# Nanobody substitutions against SdhE

The target is the bacterial FAD assembly factor SdhE.

Target sequence: MDNDQDLDVIRKRLIYRAWHRGTREMDMLIGNFAKSYVPHFNTNELSEFENILNIPDQDLYDWYSGRKQIPENQSGHVMKKFLKHRFSA

Starting nanobody, numbered sequentially along the chain: QVQLVESGGGLVQAGGSLRLSCAASGYTDSIEVMGWFRQAPGKEREGVAAMRTRDGVTLYADSVKGRFTISRDKGKNTVYLQMDSLKPEDTATYYCAADTGELLGTWFDHWGQGTQVTVSS

Backbone model:
Amino acid sequence: MDNDQDLDVIRKRLIYRAWHRGTREMDMLIGNFAKSYVPHFNTNELSEFENILNIPDQDLYDWYSGRKQIPENQSGHVMKKFLKHRFSA
Amino acid sequence: QVQLVESGGGLVQAGGSLRLSCAASGYTDSIEVMGWFRQAPGKEREGVAAMRTRDGVTLYADSVKGRFTISRDKGKNTVYLQMDSLKPEDTATYYCAADTGELLGTWFDHWGQGTQVTVSS
């Protein structure tokens, strides 16, 4: 009955978490990504994004910059989309 | 609502500097991010620099890091873009933008009219 409302609640919560995740430049980039894409994520994509929010900034930056190879278990659809994301409006 | 007014654009030789200003008015307490975007003819609009209002953390496009600096006036809702070491490829209309967090699916929901920056070789 309330699955659509629950999904929107999850989306808003994850956008809020992304935007308040931390105080580094990577946190602004994740916040920008979340505001742009999370409103369109399905349940599986939301679950993957929630896991991404728990990853330390240094790991995300190393993968984003190409400094380190992303581990296979972190190479999901949402992660791939984030690593290609660039600062946009 | 929120209104944004840019100033400071102009013509400058390569290697020169310009400082853009953006004054915000209206419901400015709702602004979460202020930033700068640019668009050259025939190209997509791209992000240049942004600053989060609550803590001042910044984000820069790779193409401008080390050359451009976003800053703000304490106590006023004005942000600046200091542009140093300008290159002809920086030629564009520069837009001030603000995000209030009210629109999902987009970052930056208020935009200024734009100011032209032209860098000659």

All structures here are predictions, and every binding outcome is computed from them rather than measured.

## R52K+D55R+G105N

Problem: With the starting nanobody as the baseline, what do R52K+D55R in CDR2 and G105N in CDR3 do?

Solution: Predicted affinity is lower. In the baseline, binder Arg52 hydrogen-bonds to the backbone of target Trp19 and Gly22, binder Gly105 bonds backbone to backbone with target Lys35, and binder Asp55 grazes target Thr23. Lysine may not reproduce arginine's branched hydrogen bonding, but the candidate cannot be placed reliably enough to tell.

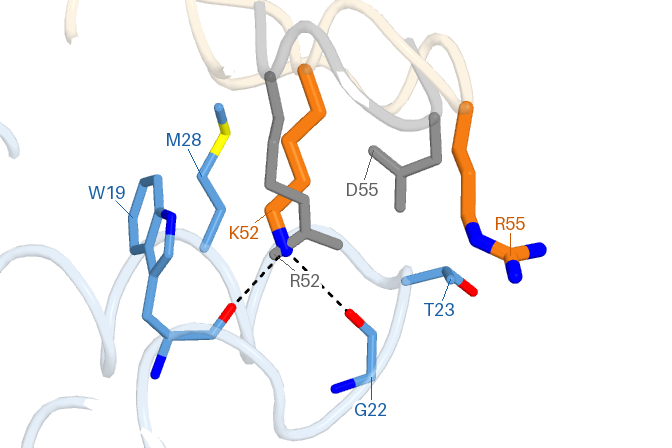
R52K+D55R near target Trp19, Gly22 and Thr23, with old side chains gray, new ones orange and target residues blue. Dashes in these pictures mark polar contacts in a single prediction; a bond that most other predictions lack is treated as absent in the text.

## R54L+D55N+L59R

Problem: How does CDR2 respond to R54L+D55N+L59R?

Solution: The combination is predicted to be severely damaging, and no dependable pose emerges. Binder Arg54 originally bonds to the backbone of target Trp19, while binder Leu59 rests against target Glu25, Met28 and Phe87. That largely nonpolar patch may accommodate a charged arginine poorly.

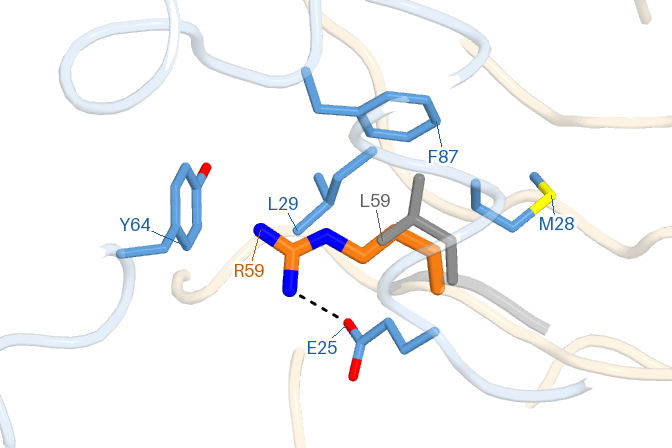
L59R beside target Glu25, Met28, Leu29 and Phe87.

## R52Y+G101D+G105R

Problem: What happens when R52Y+G101D+G105R puts a ring in CDR2 and charges in CDR3?

Solution: Predicted affinity is much lower. Tyrosine lacks the guanidinium group that suits binder Arg52 to the target's backbone, and replacing both glycines near target Lys35 may restrict the loop. These are inferences, since the new contacts are uncertain.

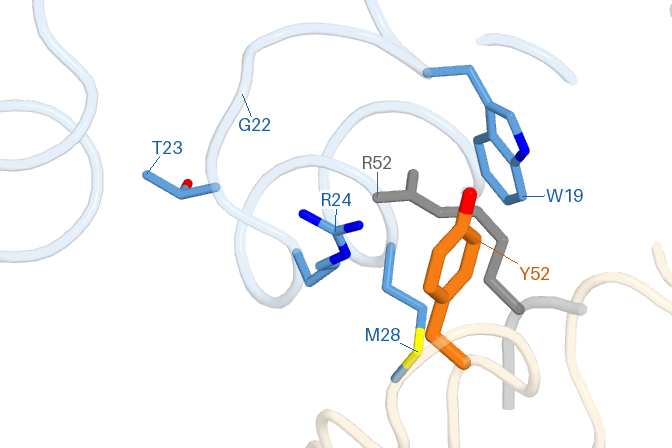
R52Y near target Trp19, Gly22 and Met28.

## R54L+T58R+G101E

Problem: Does redistributing charge in CDR2 and CDR3 through R54L+T58R+G101E matter?

Solution: It is predicted to be tolerated, with little change, so the baseline stays. Binder Leu54 gives up arginine's contacts with target Trp19 and His20, suggesting they are dispensable, and the other new side chains hardly engage. Among other shifts, binder Glu102 replaces Gly105 in bonding to target Lys35, and binder Leu103 reaches target Lys12, which may compensate.

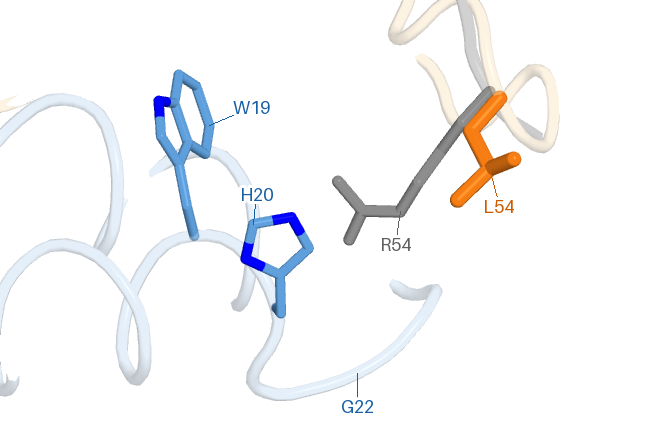
R54L beside target Trp19, His20 and Gly22.

## R52L+G105N+F108V

Problem: How does R52L in CDR2 fare alongside G105N+F108V in CDR3?

Solution: The trio is predicted to destabilize the complex greatly, leaving its geometry unresolved. A leucine side chain cannot donate the hydrogen bonds binder Arg52 offers target Trp19 and Gly22. Binder Phe108 only brushes target Phe87, though either CDR3 substitution could also contribute.

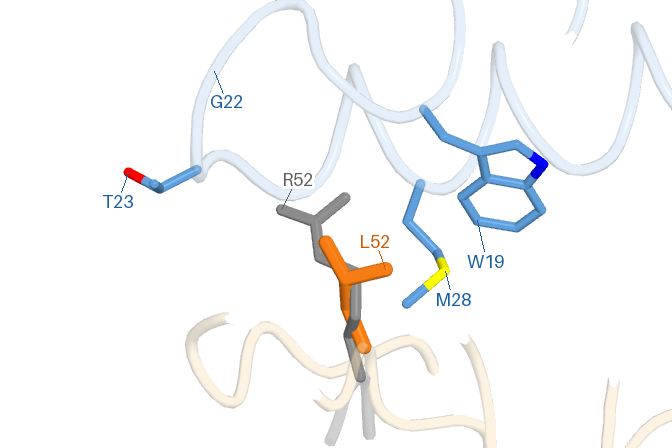
R52L near target Trp19, Gly22 and Met28.

## D55Y+L59N

Problem: What follows from D55Y+L59N, which brings a ring and an amide into CDR2?

Solution: Predicted affinity is far lower, with no trustworthy placement. Binder Asp55 is peripheral, so the likelier cause is at position 59, where polar asparagine would replace leucine's hydrophobic cover over target Met28 and Phe87.

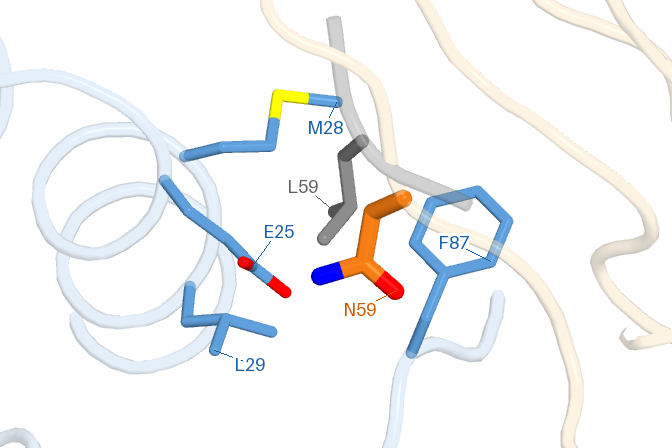
L59N beside target Glu25, Met28 and Phe87.

## T58K+L59Y+W107N

Problem: What is the effect of T58K+L59Y in CDR2 together with W107N in CDR3?

Solution: This candidate is predicted to be advantageous and becomes the baseline. Binder Trp107 lay across target Trp19, Met28, Asn32, Lys35 and Phe87. The smaller asparagine hydrogen-bonds to target Ser36 and the Asn32 backbone, plausibly trading bulk for a polar fit. Binder Tyr59 keeps leucine's partners and adds target Leu29, while binder Lys58 stays marginal. No single substitution can claim the gain.

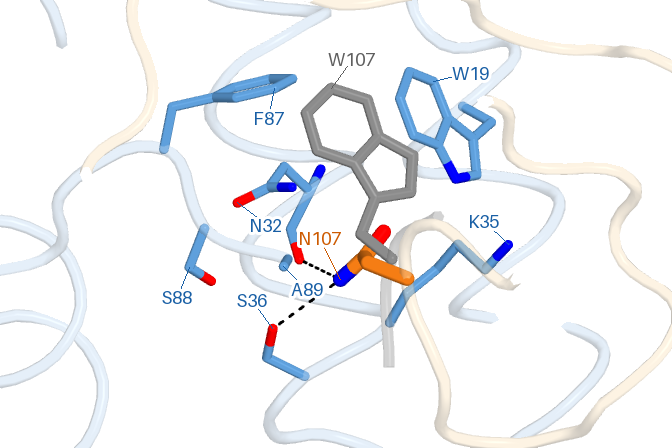
W107N among target Trp19, Asn32, Lys35 and Ser36.

## R54Q+Y59S+N107L

Problem: On this baseline, what does R54Q+Y59S+N107L do?

Solution: It is predicted to be very damaging, and the binding mode becomes uncertain. Leucine at binder position 107 cannot make asparagine's side-chain hydrogen bonds, and serine at 59 offers little surface to target Met28, Leu29 and Phe87. Either could matter more than replacing binder Arg54.

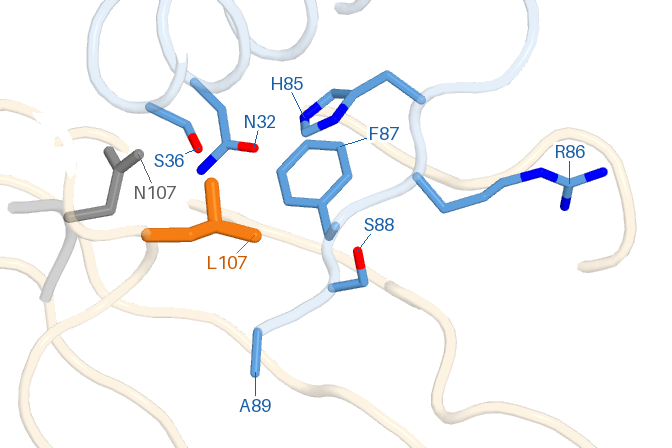
N107L near target Asn32, Ser36 and Ala89.

## K58A+Y59L

Problem: What if K58A+Y59L trims one CDR2 side chain and restores the neighboring leucine?

Solution: Predicted affinity is lower. Binder Leu59 meets the same target residues as tyrosine, and binder Ala58, like lysine, only skims target Glu25 and Met28. The contacts do not explain the decline.

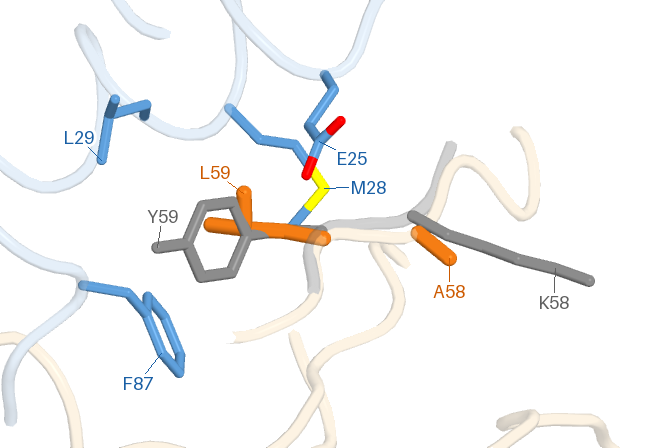
K58A+Y59L beside target Glu25, Met28, Leu29 and Phe87.

## V57I+N107D

Problem: How do the near matches in shape of V57I+N107D fare?

Solution: They are predicted to destabilize the complex sharply, and no credible pose remains. Aspartate adds a charge and loses the donor that binder Asn107 presents to the target's Asn32 backbone. Isoleucine might also crowd the spot where binder Val57 meets target Thr23, Arg24 and Met28.

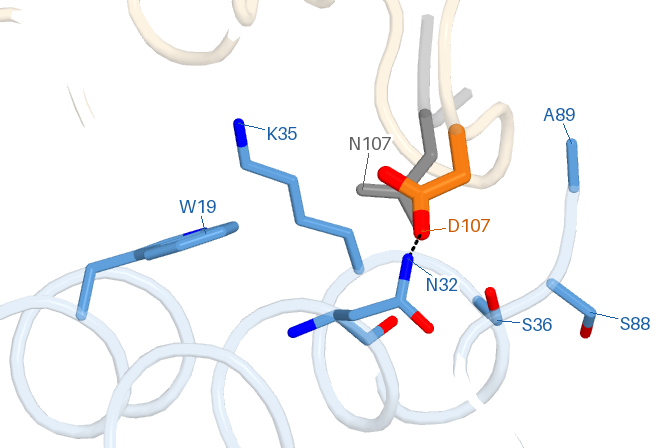
N107D near target Asn32, Lys35 and Ser36.

## Y59D+G105N+F108V

Problem: What comes of pairing Y59D in CDR2 with G105N+F108V in CDR3?

Solution: Predicted affinity is much lower. Although the new arrangement is unclear, binder Asp59 would put a negative charge beside target Glu25 and its nonpolar neighbors. Valine would also shrink binder Phe108, which in this baseline rests on target Phe87 and Ala89.

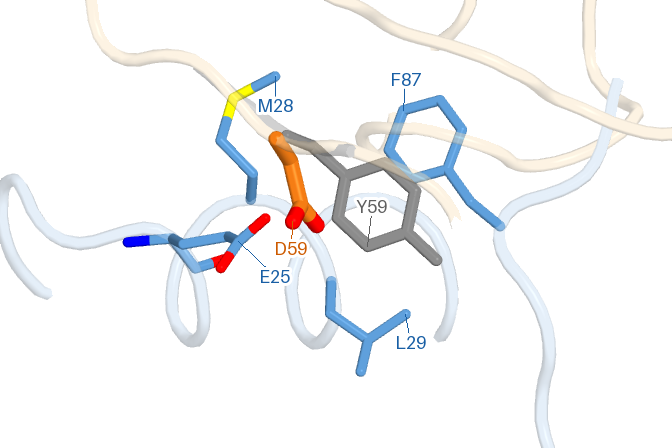
Y59D, laid onto the earlier design's pose, near target Glu25, Met28, Leu29 and Phe87.

## Y59I+L104Y

Problem: What happens when Y59I+L104Y removes a ring from CDR2 and adds one to CDR3?

Solution: Predicted affinity is much higher, making this the baseline. Binder Ile59 retains target Glu25, Met28, Leu29 and Phe87, so that patch needs no ring. Where binder Leu104 lay against target Lys12, tyrosine also reaches target Ile15 and Pro39. Its broader surface may help, though the two substitutions are not separated.

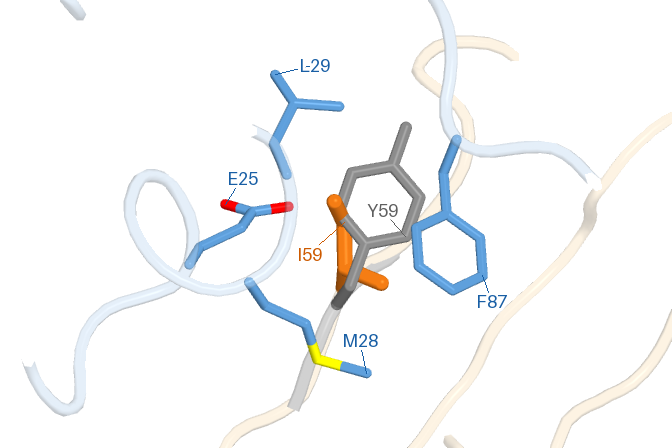
Y59I against target Glu25, Met28, Leu29 and Phe87.

## R54K+G105Y

Problem: How does R54K+G105Y, with another tyrosine in CDR3, compare?

Solution: The pair is predicted to be strongly damaging. Binder Tyr105 gains a hydrogen bond to target Asp8 and contact with target Ile15 and Pro39. However, binder Lys54 loses arginine's hold on target Trp19 and His20, binder Arg52 loses its packing, and binder Tyr60 no longer bonds to target Glu25. New contacts in one loop may come at another's expense.

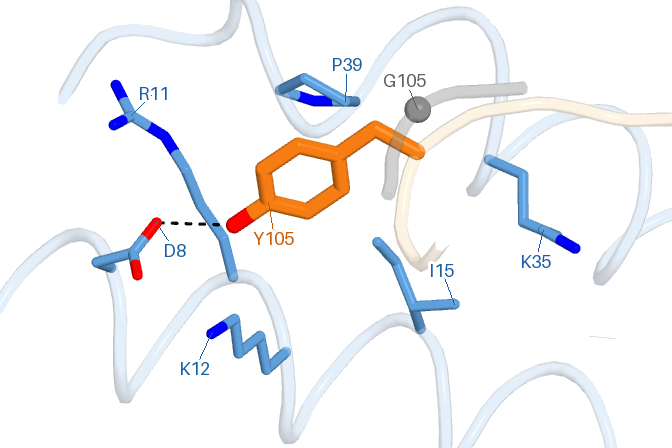
G105Y near target Asp8, Ile15 and Pro39.

## D99L+G105S+N107P

Problem: What does reworking CDR3 with D99L+G105S+N107P do?

Solution: It is predicted to destabilize the complex markedly. Binder Leu99 touches target Trp19 but forfeits aspartate's salt bridge to target Lys35, and binder Pro107 drops the hydrogen bonds to target Asn32 and Ser36. New bonds from binder Ser105 to target Lys35 apparently cannot make up the difference.

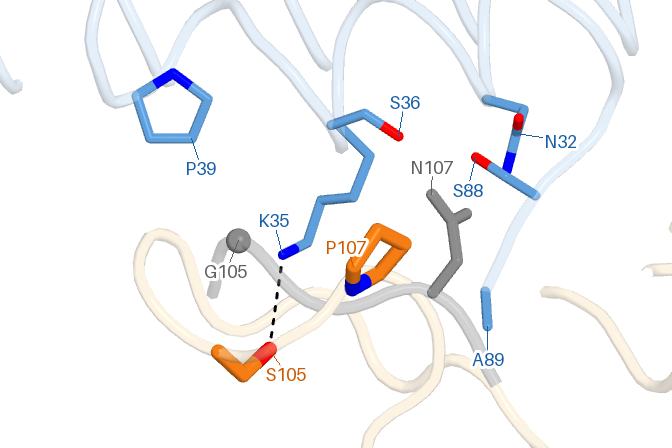
G105S+N107P beside target Asn32, Lys35 and Ser36.

## R54K+Y104F+N107S

Problem: How do the chemically conservative substitutions R54K+Y104F+N107S perform?

Solution: Predicted affinity is far lower. Binder Phe104 keeps tyrosine's partners and adds target Arg11, but binder Ser107 retains only target Ala89, perhaps being too short for asparagine's hydrogen bonds. Binder Lys54 merely grazes target His20, and the bond from binder Tyr60 to target Glu25 disappears.

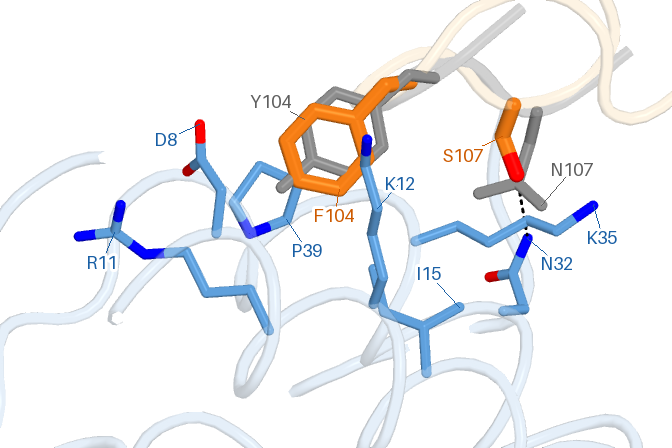
Y104F+N107S among target Arg11, Lys12, Ile15, Asn32 and Pro39.

## G101A+G105A

Problem: What is the effect of adding two methyl groups to CDR3 through G101A+G105A?

Solution: The change is predicted to be damaging. Neither the glycines nor the alanines engage the target much, yet binder Asn107 loses a hydrogen bond and packing with target Asn32. Despite new contacts elsewhere, this suggests that one or both glycines help shape the loop.

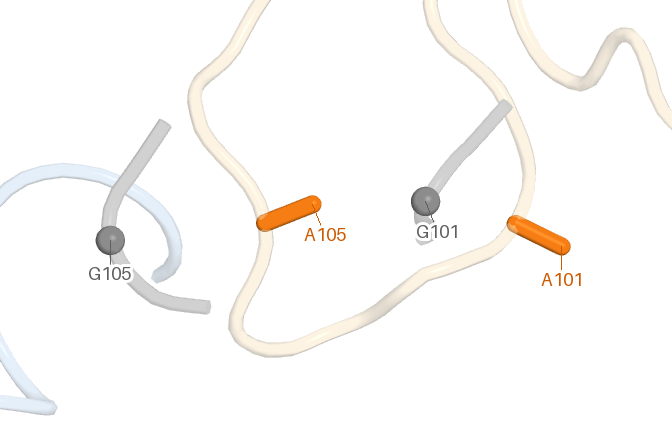
G101A+G105A, with the old binder laid onto the new pose and no target residue close enough to draw.

## R52D+Y104E

Problem: What if R52D+Y104E places acidic side chains in CDR2 and CDR3?

Solution: Predicted affinity is drastically lower, without a reliable pose. Aspartate cannot donate hydrogen bonds to the target backbone as binder Arg52 does. Binder Glu104 might attract target Lys12, but would probably cover target Ile15 and Pro39 less well than a ring.

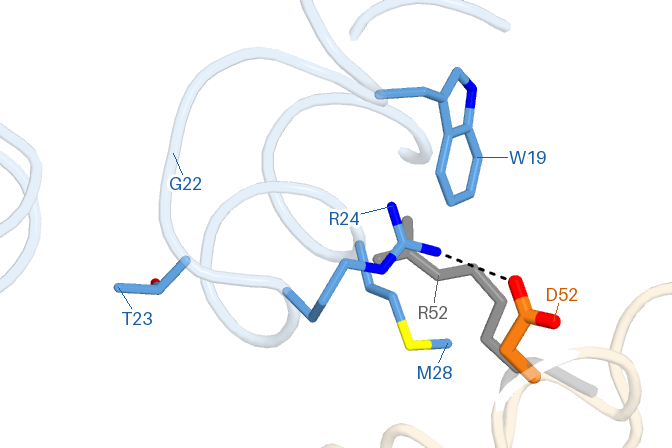
R52D near target Trp19, Gly22 and Met28.

## I59K+D99W+N107Q

Problem: How does I59K in CDR2 combine with D99W+N107Q in CDR3?

Solution: This candidate is predicted to be highly damaging, and its contacts cannot be assigned. Binder Lys59 would bring charge to a mostly nonpolar patch, binder Trp99 cannot form a salt bridge with target Lys35, and the longer binder Gln107 may misalign its amide with target Asn32 and Ser36.

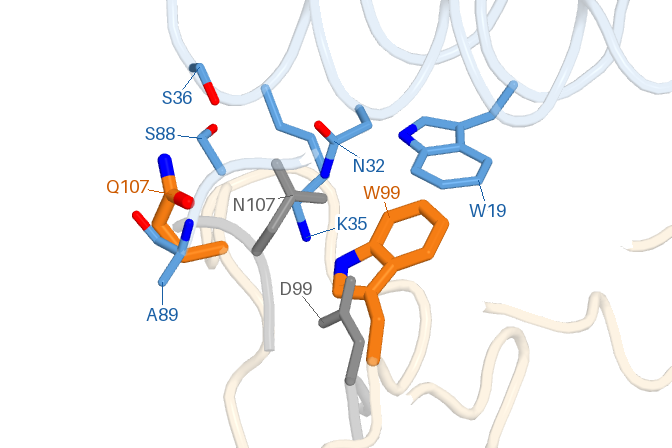
D99W+N107Q near target Trp19, Asn32, Lys35 and Ser36.

## R52D+R54K

Problem: What results from replacing both CDR2 arginines through R52D+R54K?

Solution: The pair is predicted to destabilize the complex severely, with no convincing arrangement. Both binder arginines bond to the target's Trp19 backbone in the baseline. Because an earlier candidate tolerates losing binder Arg54, the charge reversal at 52 is the likelier cause.

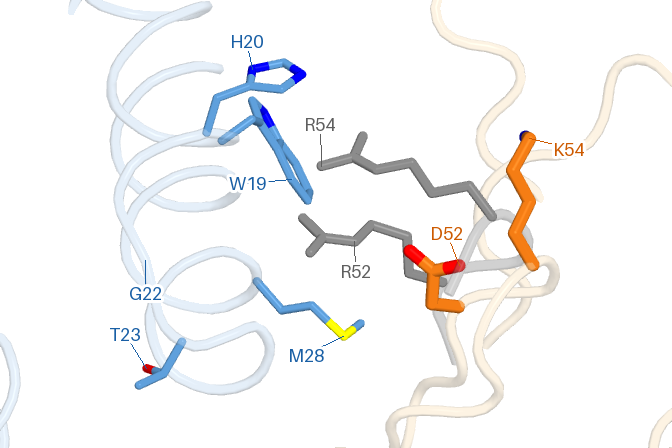
R52D+R54K beside target Trp19, His20 and Gly22.

## What SdhE wants from a binder

The best design carries T58K+L59I+L104Y+W107N. Its predicted affinity is much higher than the starting nanobody's, and its interface is modelled with moderate confidence.

Final sequence: QVQLVESGGGLVQAGGSLRLSCAASGYTDSIEVMGWFRQAPGKEREGVAAMRTRDGVKIYADSVKGRFTISRDKGKNTVYLQMDSLKPEDTATYYCAADTGELYGTNFDHWGQGTQVTVSS

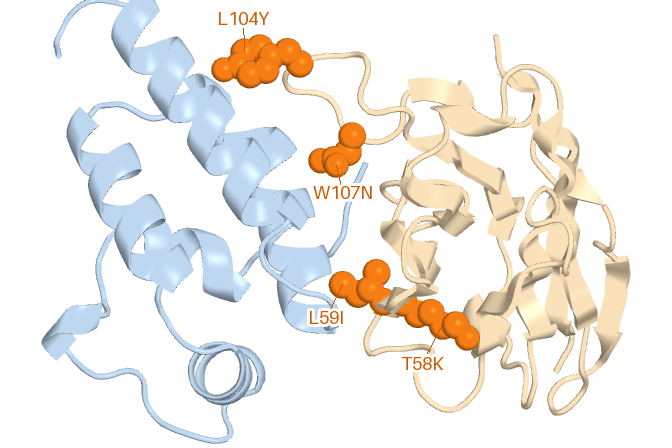
The final complex, with the target pale blue, the binder pale orange and side chains that differ from the start as orange spheres.

Every candidate combines substitutions, so preferences at single positions are inferences. In CDR2, the predictions favor binder Arg52 donating hydrogen bonds to the target backbone at Trp19 and Gly22, and a hydrophobic residue such as isoleucine at 59 covering target Met28, Leu29 and Phe87. Nearby, the binder's framework residues Tyr60 and Lys65 hold target Glu25.

In CDR3, they favor binder Asp99 paired with target Lys35, a broad side chain such as tyrosine at 104 across target Lys12, Ile15 and Pro39, and binder Asn107 bonding to target Asn32 and Ser36. Binder Phe37, Phe108 and Trp111 supply aromatic packing against the target's C-terminal end.

The predictions disfavor replacing binder Arg52, putting charged or small polar residues at 59, exchanging Asn107 even for close relatives, and enlarging Gly105. Binder positions 54, 58 and 101 appear more forgiving, at least in one combination, but added contacts alone do not ensure higher predicted affinity.